# Side-chain replacements in a nanobody directed at a Bacteroidales ACT domain-containing protein

The target is an ACT domain-containing protein from a Bacteroidales bacterium.

Target sequence: MLHQISIFIENKPGTLHETLGIIKQENLQIVASSISDTAEYGIYRVITQDPQAAYEALKKHSLTMIMSEVLAISLVNVVGTAADTISLFTQEGLNIEYLYSFMWHQNGILIMRTNDQDKAMEIVRKHQLHCLESADLKF

Starting nanobody, numbered sequentially along the chain: QVQLQESGGGLVQAGGSLRLSCAVSGITVSKYATYWYRQAPGKQRELVAIISEGGHTFYADSAKGRFTISRDNTKNTVYLQMDNLKPEDTAVYYCNADSERGRYWGQGTQVTVSS

Structure prediction before any mutation:
Amino acid sequence: MLHQISIFIENKPGTLHETLGIIKQENLQIVASSISDTAEYGIYRVITQDPQAAYEALKKHSLTMIMSEVLAISLVNVVGTAADTISLFTQEGLNIEYLYSFMWHQNGILIMRTNDQDKAMEIVRKHQLHCLESADLKF
Amino acid sequence: QVQLQESGGGLVQAGGSLRLSCAVSGITVSKYATYWYRQAPGKQRELVAIISEGGHTFYADSAKGRFTISRDNTKNTVYLQMDNLKPEDTAVYYCNADSERGRYWGQGTQVTVSS
């Protein structure tokens, strides 16, 4: 699995820009990111090569953030859609809390957080899915 | 065994206050983010407030300015102070600890705000 940093932001103009400014100030290299908004708040999710170093650098600022383990599933040689891959988890009763995707070295990567990441890893092994680790995120 | 137990719910008049407690055992609260969620009948569970492991707080817009999340590390307990309560705050309130590998939930405490 990878470690992801989630930064909680107010759902107001300029708050994402301020957060991106802090990331730029700390000179962090972002592999991928995603923004989720609701009427009540936003979450900016970030994948970096060194999540512990990034977390410590960001901790110096007034940010509300967490670190989570996420699945990073490579879609290399997957016939069909990301939906087919996602269904492997939902058919076994997992709740997918969020997901997003990005391109890494010309491969589609699906990021997934579930309510039970240990069971999610069992499903990965059962279906022989290719998961990325932090070492796979070389630039 | 990680256990979270909410308490402090009840019936209160609009404009009143309640303080919810989330007693945690099996983990140290200062090492994880702790959340308050709420769920009204027939609605999805929604975020109310967060306290990070570093002590930073965040509030959903509906809670901001009225609710305060806090943590007492010596009691291993997280609190939600709810002021100026409105009938739309009526819900079951859950605390949640978010570890890197998954989440731990309490059983919930009912808050009912009468008009």
């Amino acid at each position: 699995m990878l470690h992801q940093i989630s930064i909680f932001i107010e759902n107001k103009p300029g708050t994402l820009h301020e957060t991106l400014g802090i990331i730029k100030q700390e000179n962090l290299q972002i592999v991928a990111s995603s923004i989720s908004d609701t009427a009540e708040y936003g979450i900016y999710r970030v994948i970096t090569q060194d999540p512990q170093a990034a977390y410590e650098a960001l901790k110096k600022h007034s940010l509300t953030m967490i670190m989570s383990e996420v699945l990073a599933i490579s879609l290399v040689n997957v016939v069909g859609t990301a939906a087919d891959t996602i269904s492997l988890f939902t058919q076994e009763g997992l709740n997918i809390e969020y997901l997003y995707s990005f391109m890494w070295h010309q491969n589609g990567i699906l990021i997934m957080r579930t309510n039970d990441q240990d069971k999610a890893m069992e499903i990965v092994r059962k279906h022989q899915l290719h998961c990325l680790e932090s070492a796979d995120l070389k630039f | 065994q990680v256990q979270l137990q909410e308490s402090g719910g009840g019936l209160v008049q609009a404009g009143g206050s309640l303080r919810l407690s989330c007693a945690v055992s099996g983990i140290t609260v200062s090492k994880y983010a702790t959340y308050w969620y709420r769920q009204a009948p027939g609605k999805q569970r929604e975020l109310v407030a967060i306290i990070s492991e570093g002590g930073h707080t965040f509030y959903a817009d509906s809670a901001k300015g009225r609710f305060t999340i806090s943590r007492d590390n010596t009691k291993n307990t997280v609190y939600l102070q709810m002021d100026n309560l409105k009938p739309e705050d009526t819900a079951v309130y859950y605390c949640n600890a978010d570890s890197e590998r998954g989440r731990y939930w309490g059983q919930g405490t009912q808050v009912t705000v009468s008009s």

All structures and binding effects described here are computed, and only experiments could confirm them.

## 1. F58Y

The replacement F58Y is predicted to impair binding severely. In the parent sequence, Phe58 of CDR2 rests against target residues Phe8, Ile9, Glu10, Tyr41 and Thr64. Tyrosine keeps the ring but adds a hydroxyl, which may be hard to accommodate in this partly nonpolar site. The variant yields no reliable model of the complex, so this explanation is an inference.

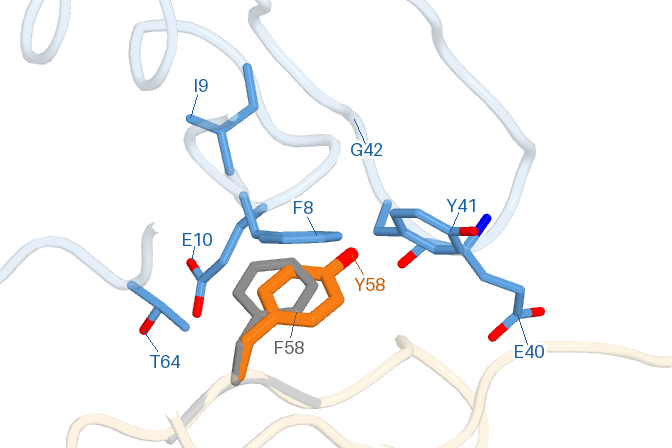
F58Y overlaid on the parent pose near target Phe8, Glu10, Tyr41 and Thr64, with the old side chain gray, the new one orange and target residues blue. Throughout, dashed lines are the polar contacts of just the one model drawn; the text follows the consensus of the predictions, so the two can differ.

## 2. F58E

F58E is also predicted to impair binding greatly. The variant cannot be placed on the target with confidence. Glutamate probably sacrifices the ring's packing against target Phe8, Ile9 and Tyr41, while bringing a negative charge close to target Glu10.

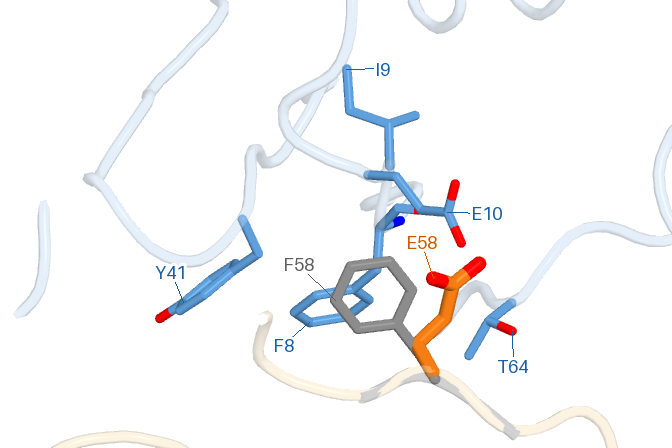
F58E overlaid on the parent pose among target Phe8, Ile9, Glu10, Tyr41 and Thr64.

## 3. F58E+D98E

Together, F58E+D98E are predicted to impair binding strongly. The second replacement lengthens Asp98 in CDR3, which forms a salt bridge with target Arg113 in the parent. No dependable pose emerges, and because F58E is so damaging alone, the trial says little about position 98.

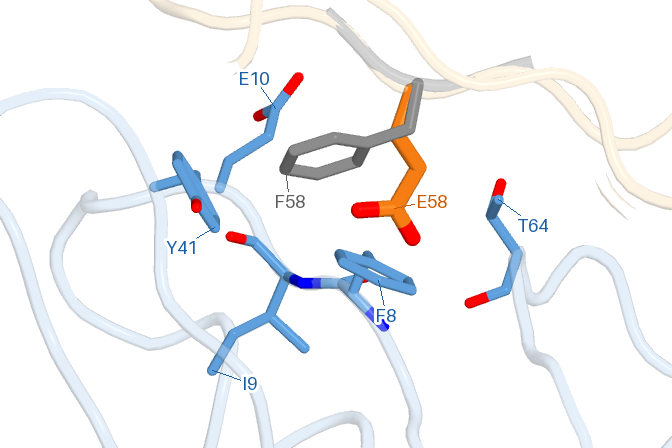
F58E from the double variant, overlaid on the parent pose beside target Phe8, Glu10 and Tyr41.

## 4. S52L

S52L is predicted to impair binding. Ser52 in CDR2 only grazes target Thr64 and Met65, and the leucine variant has no well-determined pose. A larger side chain that cannot form hydrogen bonds may be a poor match for this spot.

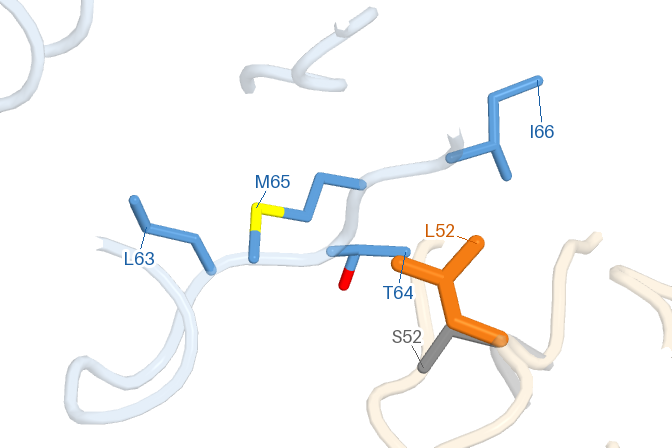
S52L overlaid on the parent pose alongside target Leu63, Thr64, Met65 and Ile66.

## 5. D98E

On its own, D98E is predicted to improve binding. Glu98 keeps the salt bridge with target Arg113 and adds a hydrogen bond to target Ser68, plausibly because the extra methylene lets the carboxylate reach both. Elsewhere, binder Glu100 gains packing against target Met67, while binder Asp61 loses a backbone hydrogen bond to target Glu40. This variant becomes the parent sequence.

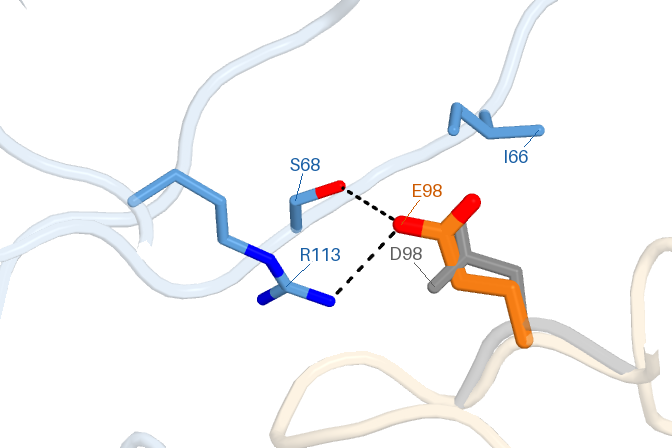
D98E with target Ile66, Ser68 and Arg113.

## 6. F58E+R101S

A large impairment of binding is predicted for F58E+R101S. Besides removing the ring at position 58, the pair removes Arg101 of CDR3, which lies against target Glu69 and forms salt bridges with it and with target Asp118. The resulting pose is uncertain. F58E could account for the outcome, so the value of Arg101 remains unresolved.

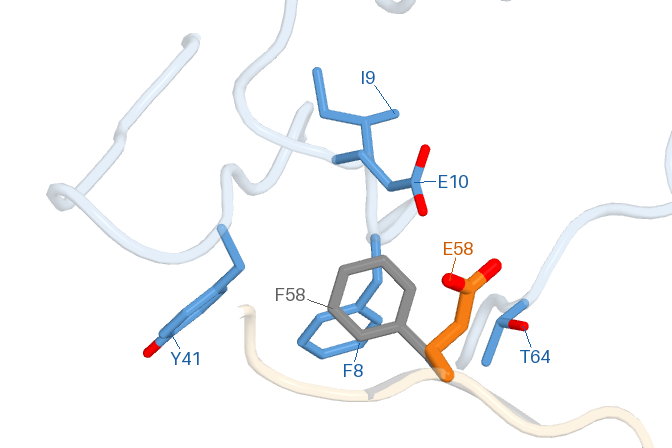
F58E from the F58E+R101S variant, overlaid on the parent pose near target Phe8, Tyr41 and Thr64.

## 7. F58Y

Tested in the parent that carries Glu98, F58Y is again predicted to impair binding severely. Once more, no trustworthy pose is obtained. The added contacts in CDR3 apparently cannot offset a hydroxyl in the site around target Phe8 and Tyr41.

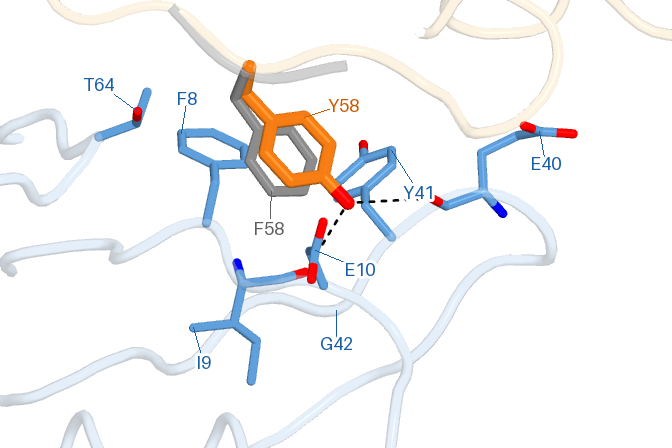
F58Y with target Phe8, Ile9, Glu10, Glu40, Tyr41, Gly42 and Thr64.

## 8. E98K

The charge reversal E98K is predicted to impair binding greatly. It removes the carboxylate that engages target Ser68 and Arg113, and leaves the binder's placement undetermined. Lysine would face the arginine with a like charge, probably turning an attraction into a repulsion.

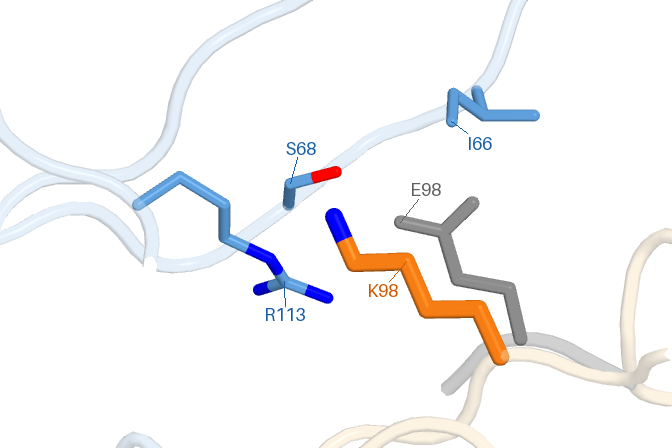
E98K overlaid on the parent pose near target Ile66, Ser68 and Arg113.

## 9. F58A

F58A is predicted to impair binding heavily. No credible complex is modelled. A methyl group is unlikely to span the surface that Phe58 covers, from target Phe8 to Thr64, which suggests that the position needs bulk as well as nonpolar character.

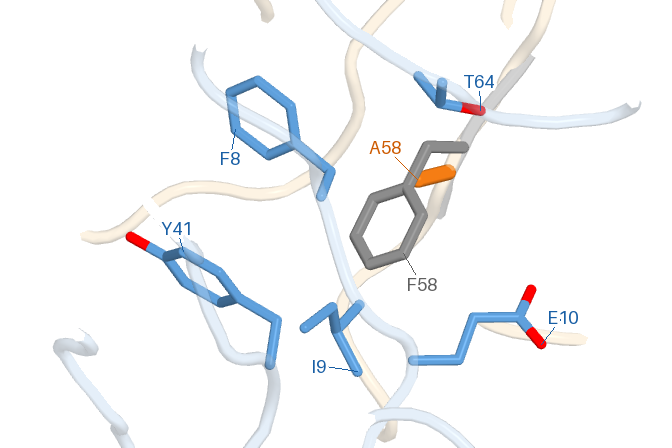
F58A with target Phe8, Ile9, Glu10, Tyr41 and Thr64.

## 10. S52D

An improvement in binding is predicted for S52D. Where serine makes only glancing contact, Asp52 sits against target Thr64 and forms a hydrogen bond with the backbone of target Met65. Nearby, binder His56 gains a hydrogen bond to the backbone of target Leu63. Aspartate and leucine are broadly similar in shape, so their opposite outcomes suggest that this stretch of target backbone favors a hydrogen-bond acceptor. S52D joins D98E in the parent sequence.

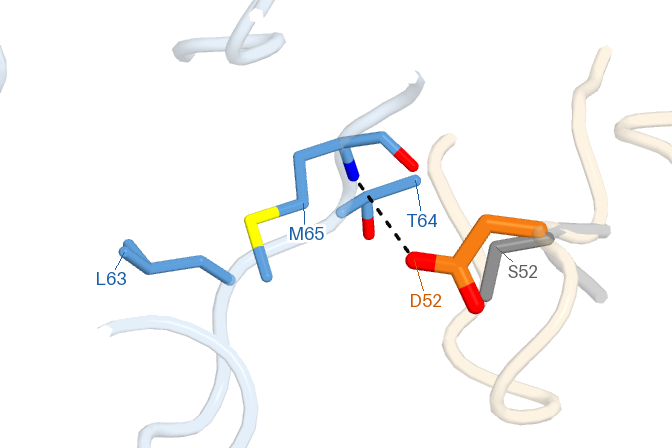
S52D beside target Leu63, Thr64 and Met65.

## 11. R103Q

R103Q is predicted to leave binding essentially unchanged. Arg103 in CDR3 forms a salt bridge with target Glu97, which glutamine only brushes, and binder Ser99 also loses its backbone hydrogen bond to target Arg113. Neither interaction appears to contribute much here. The parent retains Arg103.

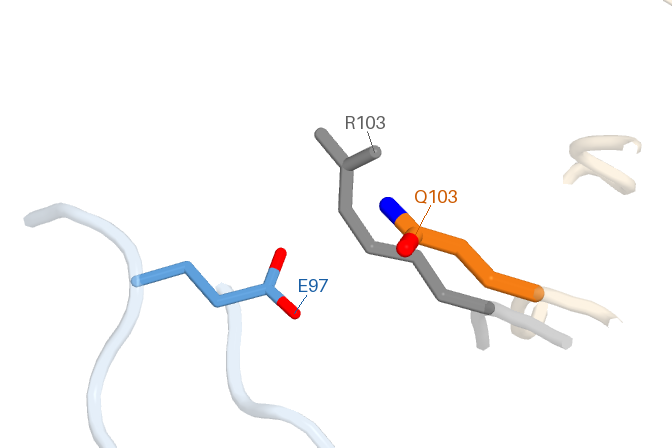
R103Q and target Glu97.

## 12. Y35L+E100H

The pair Y35L+E100H is predicted to improve binding substantially. In CDR1, Tyr35 contacts target Phe8, whereas Leu35 contacts target Ile66. In CDR3, Glu100 lies against target Met67 and forms hydrogen bonds with target His3, Glu69 and Arg113, the last two involving backbone atoms, but it also holds its negative charge close to Glu69. His100 instead packs against His3 and Met67 and pairs its backbone with that of Met67.

Relief of the repulsion and a nonpolar partner for Ile66 are both plausible contributions, but neither replacement is tested alone. The gain comes despite binder Ser99 losing its hydrogen bond to target Arg113, binder Arg101 losing its packing on target Glu69, and binder Arg103 approaching the like-charged Arg113. Both replacements enter the parent sequence.

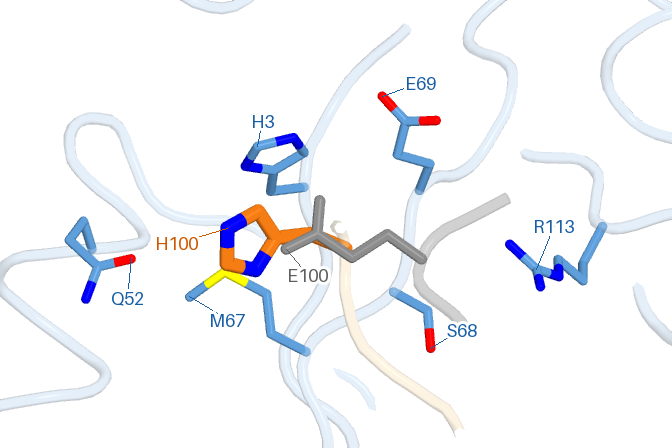
E100H with target His3, Met67, Ser68, Glu69 and Arg113.

## 13. A33W

A33W is predicted to impair binding markedly. Ala33 in CDR1 touches target Ile66. Tryptophan extends that contact to target Tyr55 and Met67 and forms hydrogen bonds with Tyr55 and the Met65 backbone, while binder Glu53 also bonds to Tyr55. However, binder Glu98 loses its contacts with target Ile66 and Ser68, and binder His100 loses its backbone pairing with Met67. The bulky indole seems to gain local contacts at the expense of CDR3.

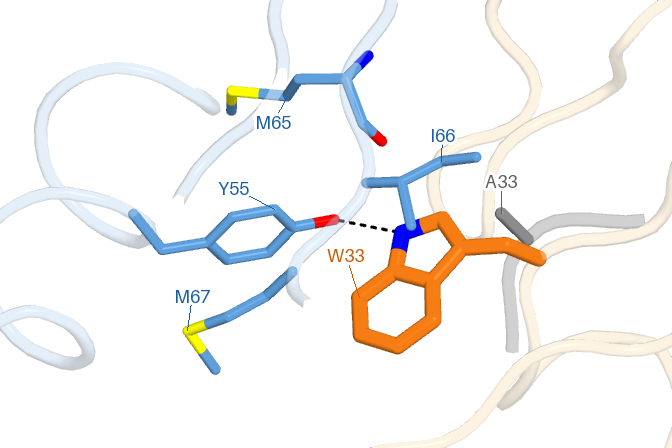
A33W among target Tyr55, Met65, Ile66 and Met67.

## 14. A33I+S99R

For A33I+S99R, the prediction is a large impairment of binding. Ile33 contacts target Ile66 as alanine does, and Arg99 in CDR3, like serine, makes only marginal contact. The main losses are in CDR2, where Asp52 leaves target Thr64 and Met65, and His56 loses its hydrogen bond to target Leu63. New contacts of binder Asp52, Glu53 and Arg103 with target Lys59, Tyr55 and Arg113, respectively, do not compensate. Crowding at position 33 would be consistent with A33W, but the two replacements cannot be separated.

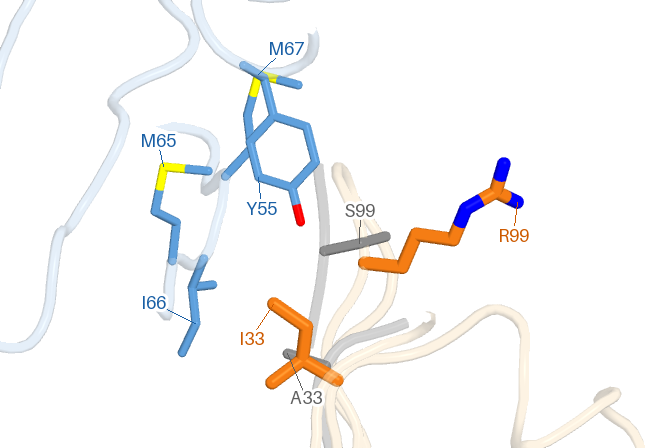
A33I+S99R with target Tyr55, Met65, Ile66 and Met67.

## 15. I50V

Little change in binding is predicted for I50V. This CDR2 residue contacts target Phe8 and Thr64 as either isoleucine or valine, so the additional carbon seems dispensable. Ile50 stays in the parent.

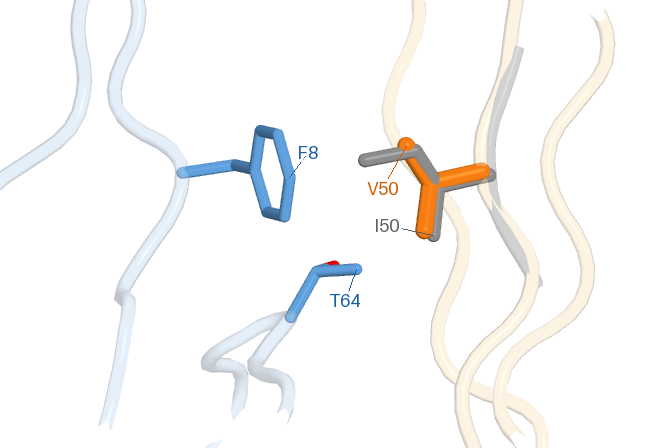
I50V beside target Phe8 and Thr64.

## 16. E98H

E98H is predicted to impair binding severely. Histidine preserves the contact with target Ile66 and the hydrogen bond to Ser68, and adds one to the Met67 backbone, but the salt bridge with target Arg113 disappears. Binder Ala33 and Leu35 also lose contact with Ile66, and the backbone of binder His100 switches from target Met67 to Glu69. Together with E98K, this suggests that hydrogen bonds cannot substitute for negative charge at position 98.

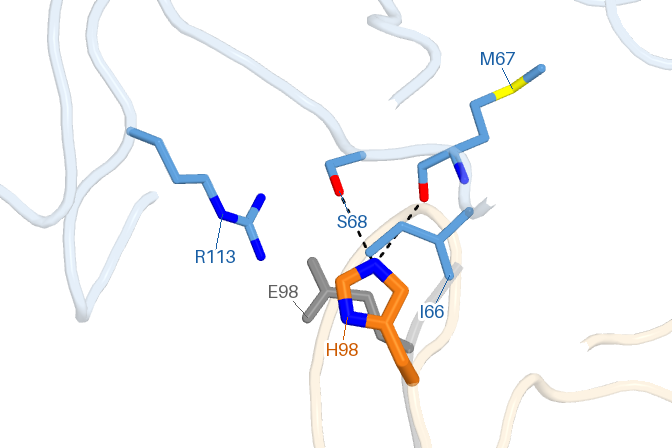
E98H with target Ile66, Met67, Ser68 and Arg113.

## 17. F58L

With F58L, predicted binding stays about the same. Leucine keeps the contacts with target Phe8, Ile9, Glu10 and Thr64 but not Tyr41, while binder Ile50 gains contact with target Ile66. Although the parent differs from those used for tyrosine, glutamate and alanine, the comparison suggests that a sizeable, wholly nonpolar side chain matters more than aromaticity. Phe58 is retained.

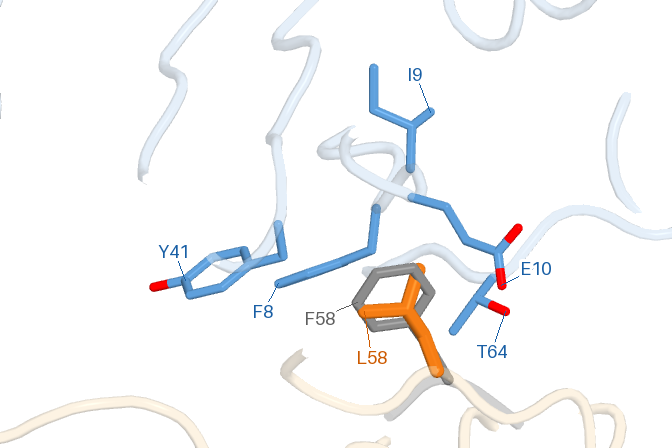
F58L among target Phe8, Ile9, Glu10, Tyr41 and Thr64.

## 18. H56T

H56T is predicted to have no appreciable effect on binding. Threonine at this CDR2 position gives up the hydrogen bonds to the backbone of target His61 and Leu63, but still lies against Leu63 and Thr64 and adds target Ser62. Binder Ile50 also gains contact with target Ile66. The added packing may balance the lost bonds, and the parent keeps His56.

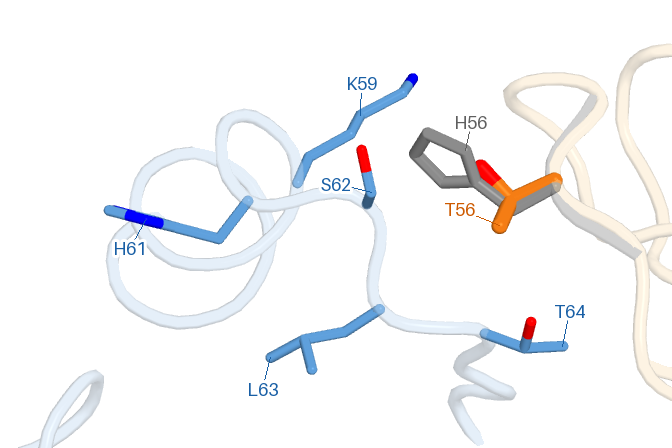
H56T with target Lys59, His61, Ser62, Leu63 and Thr64.

## The resulting design and the preferences of the target

The best design carries Y35L+S52D+D98E+E100H. It has a confidently modelled interface and is predicted to bind far better than the starting nanobody.

Final sequence: QVQLQESGGGLVQAGGSLRLSCAVSGITVSKYATLWYRQAPGKQRELVAIIDEGGHTFYADSAKGRFTISRDNTKNTVYLQMDNLKPEDTAVYYCNAESHRGRYWGQGTQVTVSS

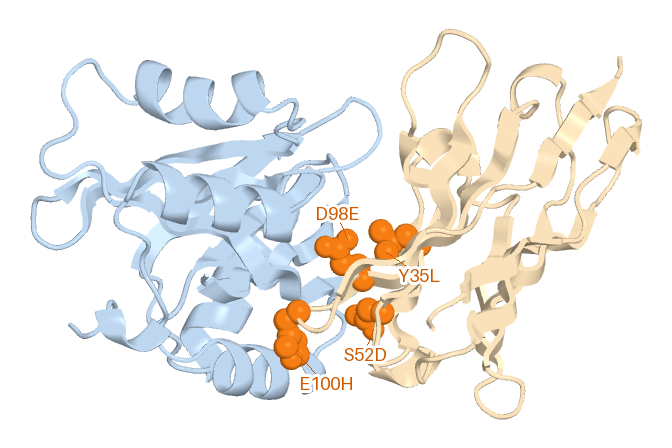
The final complex, with the target pale blue, the binder pale orange and the side chains that differ from the start shown as orange spheres.

The predictions favor two anchors. Binder position 58 calls for a large nonpolar side chain, phenylalanine or leucine, against the surface formed by target Phe8, Ile9, Glu10 and Thr64. Position 98 calls for a carboxylate facing target Arg113, preferably glutamate, which also reaches Ser68.

Between these anchors, the models favor contacts along the target strand from Thr64 to Glu69. Aspartate at binder position 52 engages the Met65 backbone. Leu35 and His100 are favored as a pair, the first meeting target Ile66 and the second His3 and Met67, with alanine kept at position 33. Positions 50, 56 and 103 each tolerate the one alternative tested. Framework contacts, including those of binder Asp61 and Ser62 with target Glu40 and binder Lys64 with target Glu10, are present in the final model, but their importance is untested.

The predictions disfavor tyrosine, glutamate or alanine at position 58, loss of the negative charge at 98, leucine at 52 and tryptophan at 33. They also caution against adding local contacts that displace CDR2 or CDR3 from the target strand.